# Designing a minibinder against an acyl-CoA thioester hydrolase

The target is an acyl-CoA thioester hydrolase from Sphaerotilaceae.

Target sequence: MVFYANYLKFFERGRTEWLRGLGFSQEALRRDEAAMFVVSDTTVRYLRPARLDDEVVVTVRLAESGKASLVIDQQALRGGEVLAEGRIRIGCVDAQTLRPRRIPPNLLASIGPA

Starting binder sequence: QRAAALFISVEIDGQRQFFFAINPKGEDLTLEYDAERNRLLVYDKDGKLLRSFPIESAKDVEAIQ

Predicted structure:
Amino acid sequence: MVFYANYLKFFERGRTEWLRGLGFSQEALRRDEAAMFVVSDTTVRYLRPARLDDEVVVTVRLAESGKASLVIDQQALRGGEVLAEGRIRIGCVDAQTLRPRRIPPNLLASIGPA
Amino acid sequence: QRAAALFISVEIDGQRQFFFAINPKGEDLTLEYDAERNRLLVYDKDGKLLRSFPIESAKDVEAIQ
């Protein structure tokens, strides 16, 4: 069985866990900073399908770091084989107005330079 | 605390990368870095080794729950 549609979900799950593991869950960001991240651009190359029983490793690498957005490169791997790769821009917005805002400086410090 | 974790942060070629394991059904895998062999190990929730593969030039490895 071929299962193509879930790579974006795998990438998103990886980004969510990345930020949560650094102490910046969506709930904490909304509660403490009135901020949230939204996806503004996604480019994905699909190379191989994944099966339901595959073990997939999702990678997260910071490609660009700006004041109000991050560009993140991700791959989905099966035993070292690249199944899909993506470049995703996420932007920081005010959680109520949805207007662009600066990424909290302590978050930038925690994720480090690109 | 042992290094089996939801994901692992590593430095490869001067860049920080984060590795997270999932199956397409959506859960319950963990990772461990084997520094002696430079391999990333993938486990199920019960600790059974499912797969490993090489990752090279890894430094400053950190397991994150």
């Amino acid at each position: 069985m071929v299962f193509y549609a879930n790579y974006l979900k795998f990438f998103e799950r990886g980004r969510t866990e990345w930020l949560r593991g650094l102490g910046f869950s969506q709930e904490a960001l909304r509660r403490d900073e009135a901020a949230m991240f939204v996806v503004s651009d996604t480019t994905v190359r699909y190379l191989r399908p994944a099966r339901l029983d595959d073990e997939v490793v999702v990678t997260v690498r910071l490609a660009e770091s700006g004041k109000a957005s991050l560009v993140i490169d991700q791959q989905a791997l099966r035993g070292g084989e690249v199944l899909a790769e993506g470049r995703i821009r996420i932007g920081c917005v005010d959680a109520q107005t949805l207007r662009p805002r600066r990424i909290p400086p302590n978050l930038l410090a925690s994720i480090g330079p690109a | 605390q042992r290094a089996a974790a939801l994901f692992i942060s590593v430095e490869i070629d001067g860049q920080r990368q984060f590795f997270f394991a999932i199956n397409p059904k959506g859960e319950d895998l963990t990772l461990e870095y084997d520094a002696e062999r430079n391999r990333l190990l993938v486990y199920d929730k019960d600790g059974k080794l499912l797969r490993s593969f090489p990752i090279e030039s890894a430094k400053d490895v950190e397991a994150i729950q």

All structures and binding outcomes here are computed predictions rather than measurements.

## 1. Phe18Asp

What happens when aspartate replaces the binder's Phe18?

Prediction: The variant is expected to be a much weaker binder than the start, which remains the working design. Phe18, on the binder's second strand, rests against target Trp18 and Val60 and forms a backbone hydrogen bond with the latter. With aspartate, no reliable bound arrangement emerges, probably because a small, charged group suits this hydrophobic patch poorly.

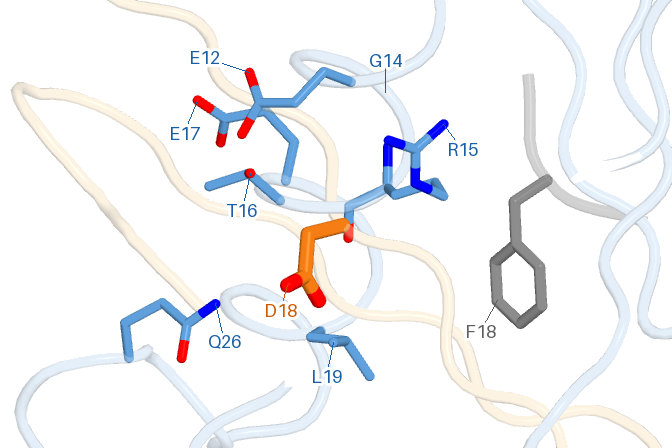
Phe18Asp overlaid on the earlier pose, with the old side chain gray, the new one orange and target residues, including Gly14 and Glu17, blue. In every panel, a dashed line is a polar contact in that particular model; only those that persist from model to model count as bonds in the text.

## 2. Phe18His

How does histidine fare at the same position?

Prediction: A weaker binder is expected, so Phe18 stays. The binder sits differently, with His18 touching and hydrogen bonding to target Glu17 in place of the contacts with Trp18 and Val60. The new polar contact apparently cannot repay the lost packing and strand pairing.

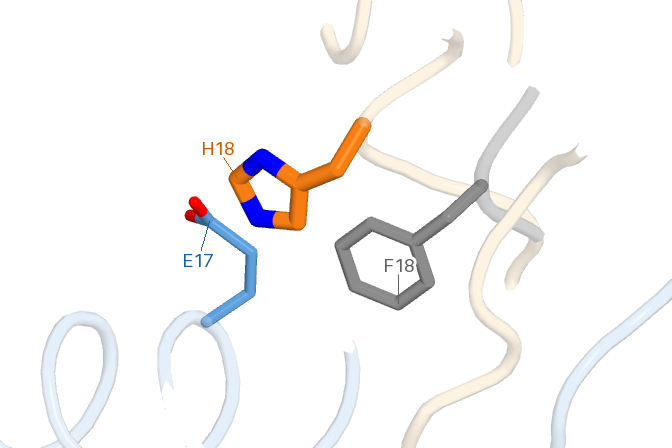
Phe18His beside target Glu17, with the earlier binder overlaid on the new pose.

## 3. Leu6Ala/Phe7Asn/Phe20Trp

What comes of shrinking two binder side chains and enlarging a third?

Prediction: This combination is expected to bind more weakly and is dropped. Binder Leu6 only grazes target Arg20, while Phe7 lies against target Glu17, Trp18 and Gly21. Neither replacement keeps a lasting contact. Binder Trp20 retains packing on target Arg13 and Glu17 and the backbone bond to Val58, and adds packing on Gly14 and Val58. No single substitution can be blamed.

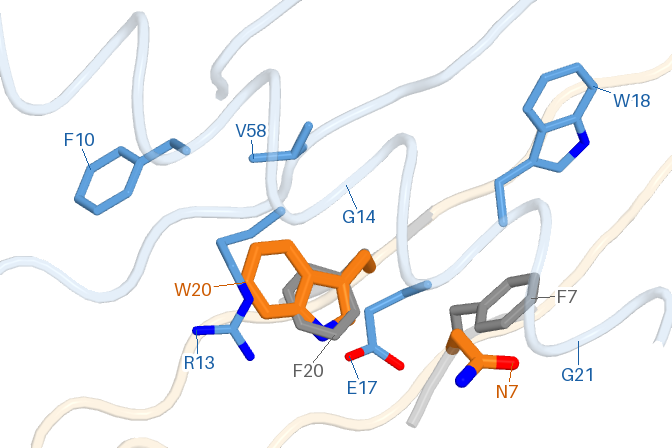
Phe20Trp and Phe7Asn near target Arg13, Gly14, Glu17, Trp18 and Val58.

## 4. Arg51Ser

What does serine do in place of Arg51, on the binder's sixth strand?

Prediction: Expected binding is about the same, and the working design keeps arginine. Arg51 forms a salt bridge with target Glu55 and touches Gly79, whereas serine hardly reaches Glu55. The bridge seems to add little, perhaps because pairing the charges costs them favorable interactions with water.

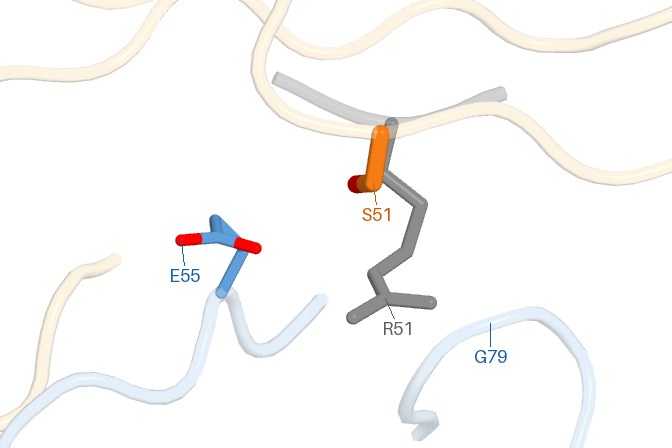
Arg51Ser with target Glu55 and Gly79.

## 5. Phe20Tyr/Leu29Gln/Leu50Met

How does the binder respond to a hydroxyl on Phe20 and the exchange of two leucines?

Prediction: It is expected to be a much weaker binder, and none of the substitutions is kept. In the working design, Phe20 lies against the target helix at Arg13 and Glu17, and both leucines touch target Glu55. The variant cannot be placed with confidence. Burying the hydroxyl may be costly, but its effect is not isolated.

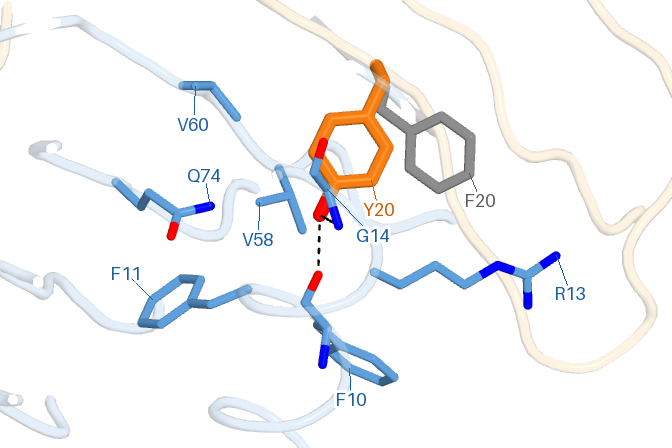
Phe20Tyr among target Phe10, Arg13, Gly14 and Val58.

## 6. Gln15Asp/Phe20Asp/Gly26Tyr

What follows from introducing two aspartates and a tyrosine?

Prediction: Much weaker binding is expected, leaving the working design unchanged. Beforehand, binder Gln15 touches target Arg61, binder Phe20 meets target Arg13 and Glu17, and binder Gly26 brushes Arg13. Afterward there is no dependable pose. Trading a ring for a negative charge near Glu17 is one plausible cause among the three changes.

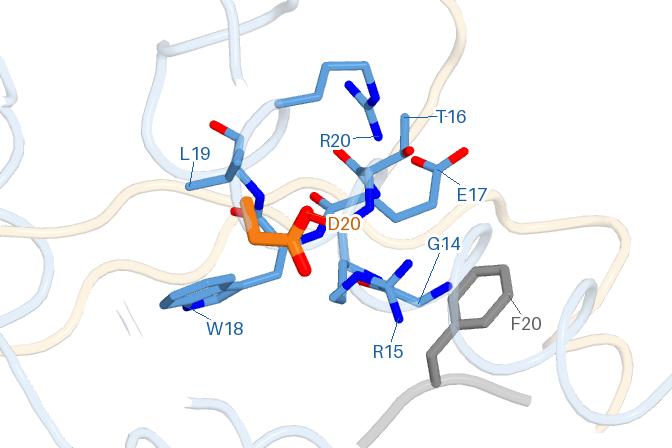
Phe20Asp overlaid on the earlier pose, near target Gly14, Glu17 and Trp18.

## 7. Ile22Trp

What is the effect of a larger hydrophobic residue at binder position 22?

Prediction: The variant is expected to be a far weaker binder and is set aside. Ile22 fits against target Phe10 and pairs its backbone with target Val56. With tryptophan the binder's placement becomes uncertain, suggesting that the bulky ring does not fit where the strands meet.

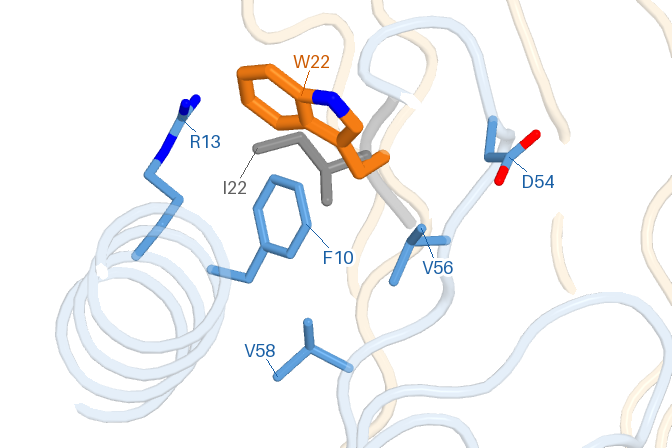
Ile22Trp with target Phe10, Arg13 and Val56.

## 8. Gln17Ala

What if the binder's Gln17 is trimmed to alanine?

Prediction: The expected result is a weaker binder, so glutamine stays. Gln17 extends from the second strand to lie against target Arg61, while alanine only skims target Val60. Binder Phe20 gains contact with target Gly14, but this apparently does not offset the loss.

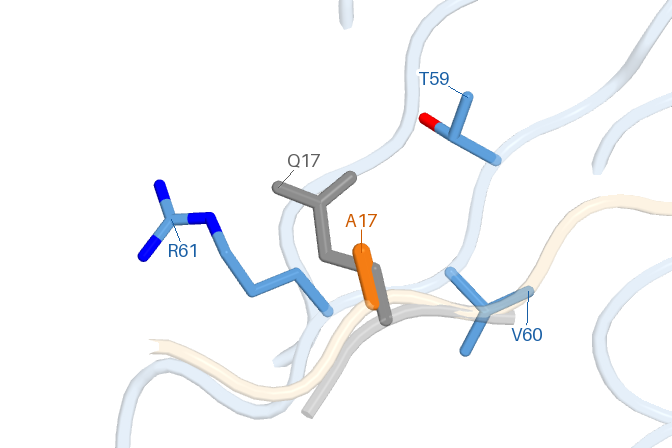
Gln17Ala beside target Thr59, Val60 and Arg61.

## 9. Asp28Pro

How does proline behave at position 28, in the binder's third strand?

Prediction: This variant is expected to be a stronger binder and becomes the working design. Asp28 has no lasting target contact, and proline only brushes target Arg13. Binder Ile22 gains packing on target Val56, as does binder Arg51 on target Glu55. Binder Pro24 picks up target Asp53 while leaving target Phe10, Arg51 and Val56. Proline restricts the backbone, so it may act by shaping the neighboring loop.

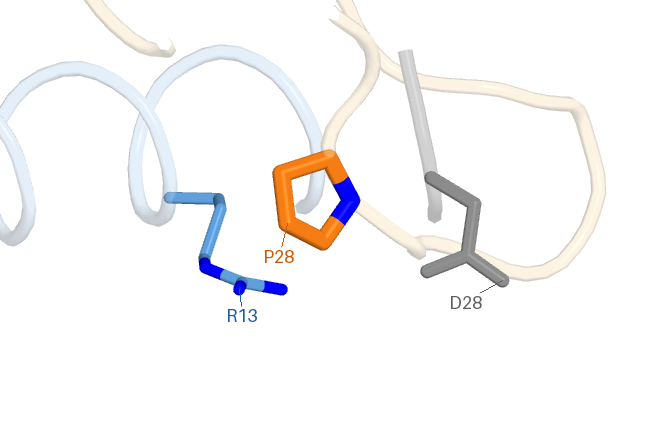
Asp28Pro with target Arg13.

## 10. Ala63Val

What does a branched side chain do at position 63, in the binder's seventh strand?

Prediction: Binding is expected to weaken, and alanine is retained. Neither residue steadily touches the target. Binder Arg51 loses its packing on target Glu55, but the contacts offer no clear explanation.

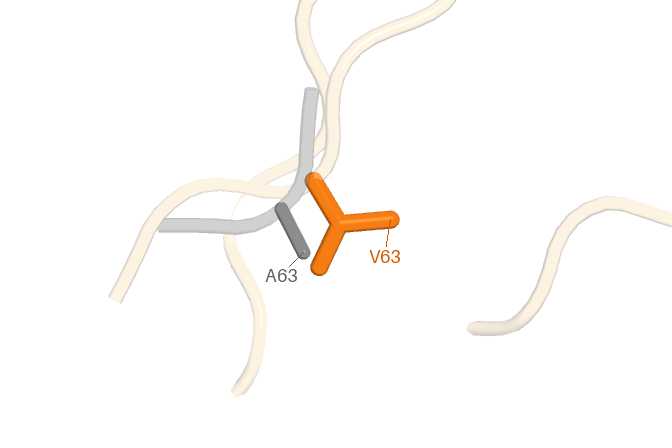
Ala63Val, with no target residue near enough to draw.

## 11. Val61Leu

What happens when the binder's loop residue Val61 grows by one carbon?

Prediction: A much weaker binder is expected, so valine stays. Neither side chain holds a target contact. However, binder Gln17 moves from target Arg61 to Thr59, binder Ile64 leaves target Gly21, and binder Arg51 loses packing on target Glu55. Leucine may disturb the binder's own packing and so alter the interface indirectly.

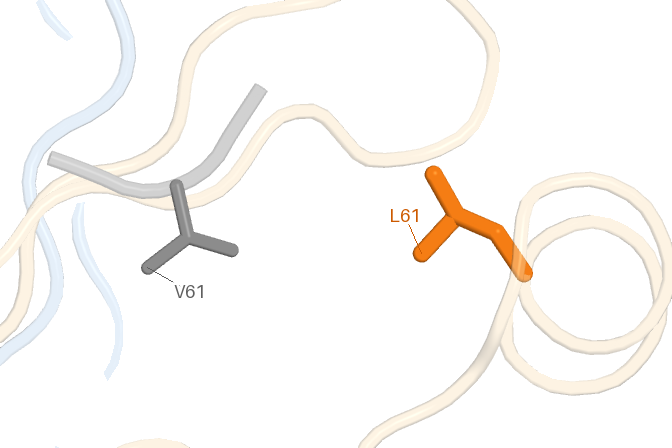
Val61Leu, with the earlier binder overlaid on the new pose and no target residue near enough to draw.

## 12. Phe7Val/Phe19Lys/Phe20Asp

What results from replacing three binder phenylalanines at once?

Prediction: The variant is expected to bind far more weakly and is discarded. In the working design, Phe7 contacts target Glu17 and Trp18, Phe19 covers target Val57 and Thr59, and Phe20 meets target Arg13 and Glu17. No convincing complex emerges without them. Lost aromatic packing and added charges are likely causes, though their shares are unknown.

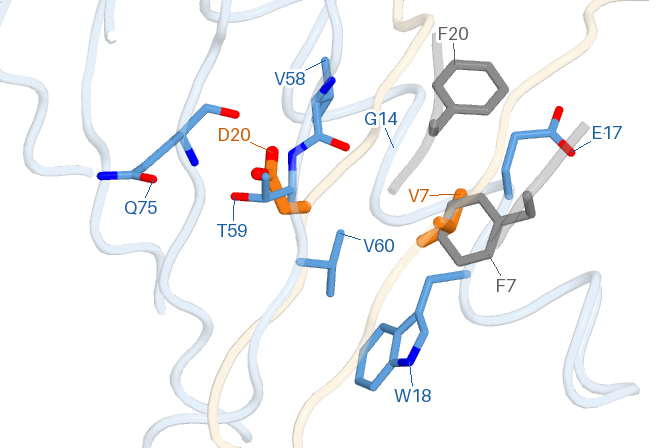
Phe20Asp and Phe7Val overlaid on the earlier pose, near target Glu17, Trp18 and Val58.

## 13. Arg16Met

How does methionine compare with Arg16 on the binder's second strand?

Prediction: Methionine is expected to give a much weaker binder, and arginine remains. Both only graze target Val60 and Arg61, and binder Arg51 loses packing on target Glu55. These contacts do not explain so large an effect.

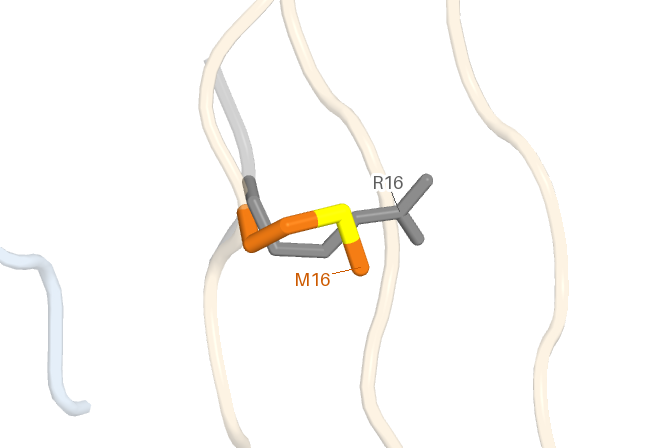
Arg16Met, with no target residue near enough to draw.

## 14. Phe18Ile

What does an aliphatic side chain do at binder position 18?

Prediction: The variant is expected to be a weaker binder and is not adopted. Isoleucine preserves the contact with target Trp18 and the backbone bond to Val60, but no longer packs against Val60. Binder Arg51 also loses packing on target Glu55. Hydrophobicity alone seems insufficient without the ring's reach.

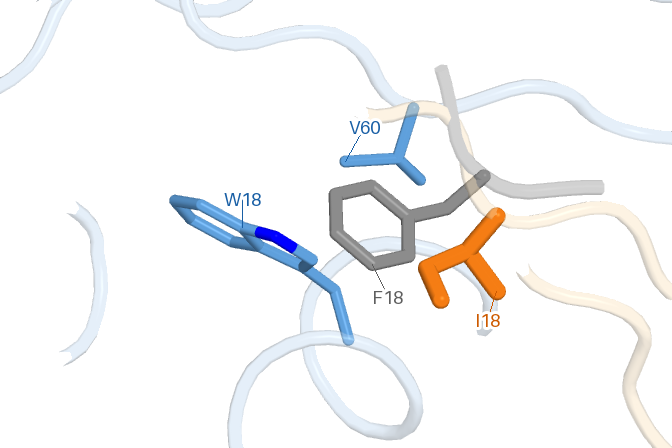
Phe18Ile with target Trp18 and Val60.

## 15. Phe18Arg

And what about a long, positively charged side chain there?

Prediction: Far weaker binding is expected, so Phe18 again stays. Arginine keeps the contact with target Trp18 and the backbone bond to Val60 but loses the Val60 packing. The binder shifts, and its Gln17 and Arg51 stop packing against target Arg61 and Glu55, respectively. All four replacements suggest that this site prefers a nonpolar ring and tolerates charge least.

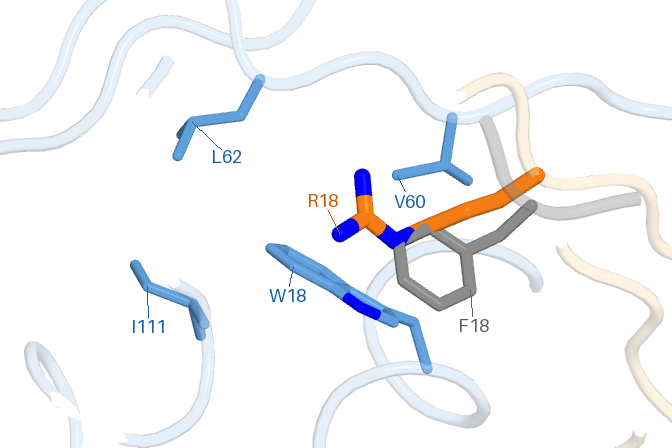
Phe18Arg among target Trp18, Val60, Leu62 and Ile111.

## 16. Val10Ala/Gln17Phe/Ser57Gly

What comes of a ring at binder position 17 together with two smaller residues elsewhere?

Prediction: A stronger binder is expected, and all three substitutions enter the working design. Phe17 lies against target Arg61, as glutamine does, while binder positions 10 and 57 have no steady target contact before or after. Binder Ile22 and Arg51 lose packing on target Val56 and Glu55, respectively. An aromatic ring can interact favorably with arginine, but the gain cannot be assigned to Phe17 alone.

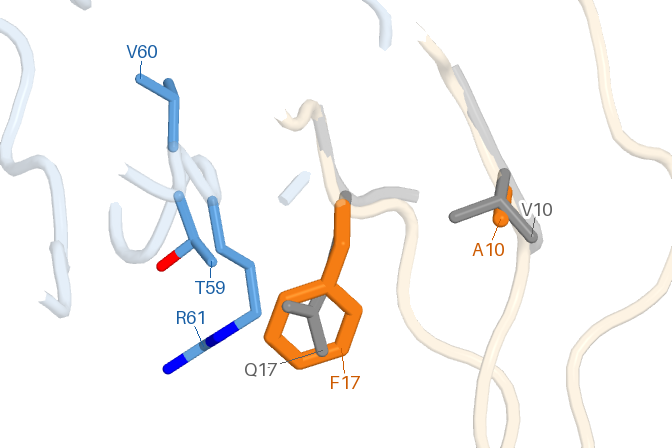
Gln17Phe and Val10Ala, with target Thr59, Val60 and Arg61.

## 17. Pro28Asp

What happens if aspartate now returns to binder position 28?

Prediction: The variant is expected to be a much weaker binder, so proline is kept. Aspartate forms a salt bridge with target Arg13, which proline hardly touches, and binder Val42 gains contact with target Glu55. Yet binder Gly26 loses its backbone hydrogen bond to Arg13, and binder Pro24 and Phe53 part from target Asp53 and Leu77, respectively. Local backbone shape appears to matter more than the charge pair.

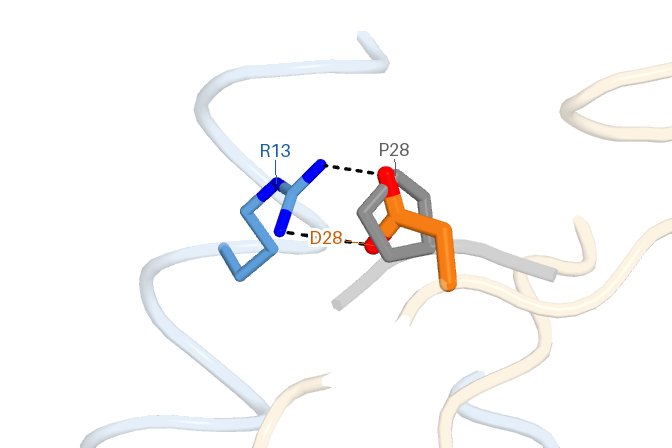
Pro28Asp with target Arg13.

## 18. Ala21Glu

How does glutamate fare at position 21 of the binder's second strand?

Prediction: Expected binding is much weaker, and alanine stays. Ala21 lightly touches target Val56 and Val57, whereas the variant has no trustworthy pose. A longer, charged side chain beside these valines may obstruct strand pairing.

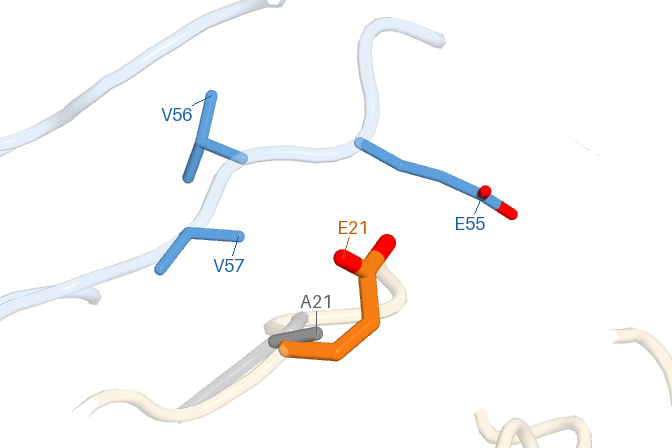
Ala21Glu near target Glu55, Val56 and Val57.

## 19. Phe7Asn

What does asparagine at position 7, in the binder's first strand, do on its own?

Prediction: It is expected to make a stronger binder and is carried forward. Phe7 rests on target Glu17 and Trp18, while asparagine only skims target Glu17 and Arg20. Binder Phe18 gains packing on target Glu17 and Val60, so removing one ring may let another settle. The same substitution appears in variant 3, whose predicted weakening may therefore reflect its other substitutions or the different background.

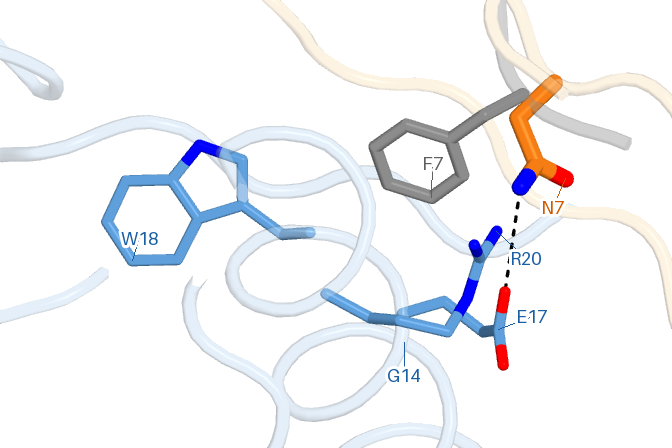
Phe7Asn with target Gly14, Glu17, Trp18 and Arg20.

## The final design

The best design overall is variant 19, carrying Phe7Asn/Val10Ala/Gln17Phe/Asp28Pro/Ser57Gly. It is expected to be a much stronger binder than the start, and its interface is modelled with confidence.

Final binder sequence: QRAAALNISAEIDGQRFFFFAINPKGEPLTLEYDAERNRLLVYDKDGKLLRSFPIEGAKDVEAIQ

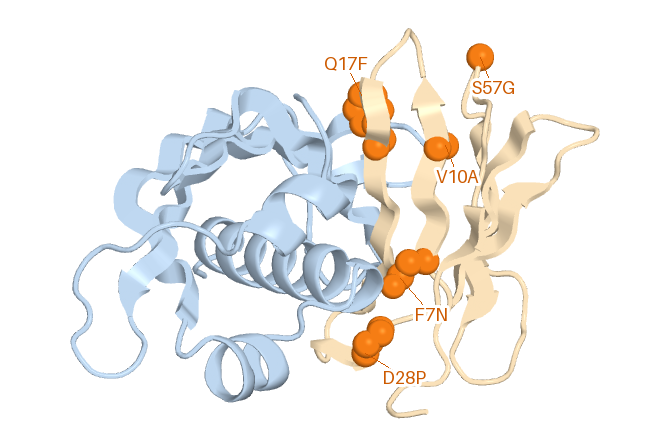
The whole final complex, with the target pale blue, the binder pale orange and side chains that differ from the start as orange spheres.

## What this target wants from a binder

The predictions favor a binder strand whose positions 18, 20 and 22 form backbone hydrogen bonds with target Val60, Val58 and Val56. They favor phenylalanine at 18 against target Trp18 and Val60, and the modest bulk of isoleucine at 22 against target Phe10. Binder Phe20 meets the target helix and Phe19 covers target Val57 and Thr59. Both look worth keeping, though they are replaced only in combinations.

Around this core, the predictions favor a side chain at binder position 17 large enough to reach target Arg61, proline at 28 and, in the final background, asparagine at 7. They also favor retaining binder Arg16, Val61 and Ala63 despite little or no target contact.

They disfavor charge at binder position 18, glutamate at 21, tryptophan at 22 and, less certainly, aspartate at 20. Salt bridges to target Glu55 or Arg13 appear to offer less predicted binding strength than a well-paired strand with closely fitting nonpolar side chains.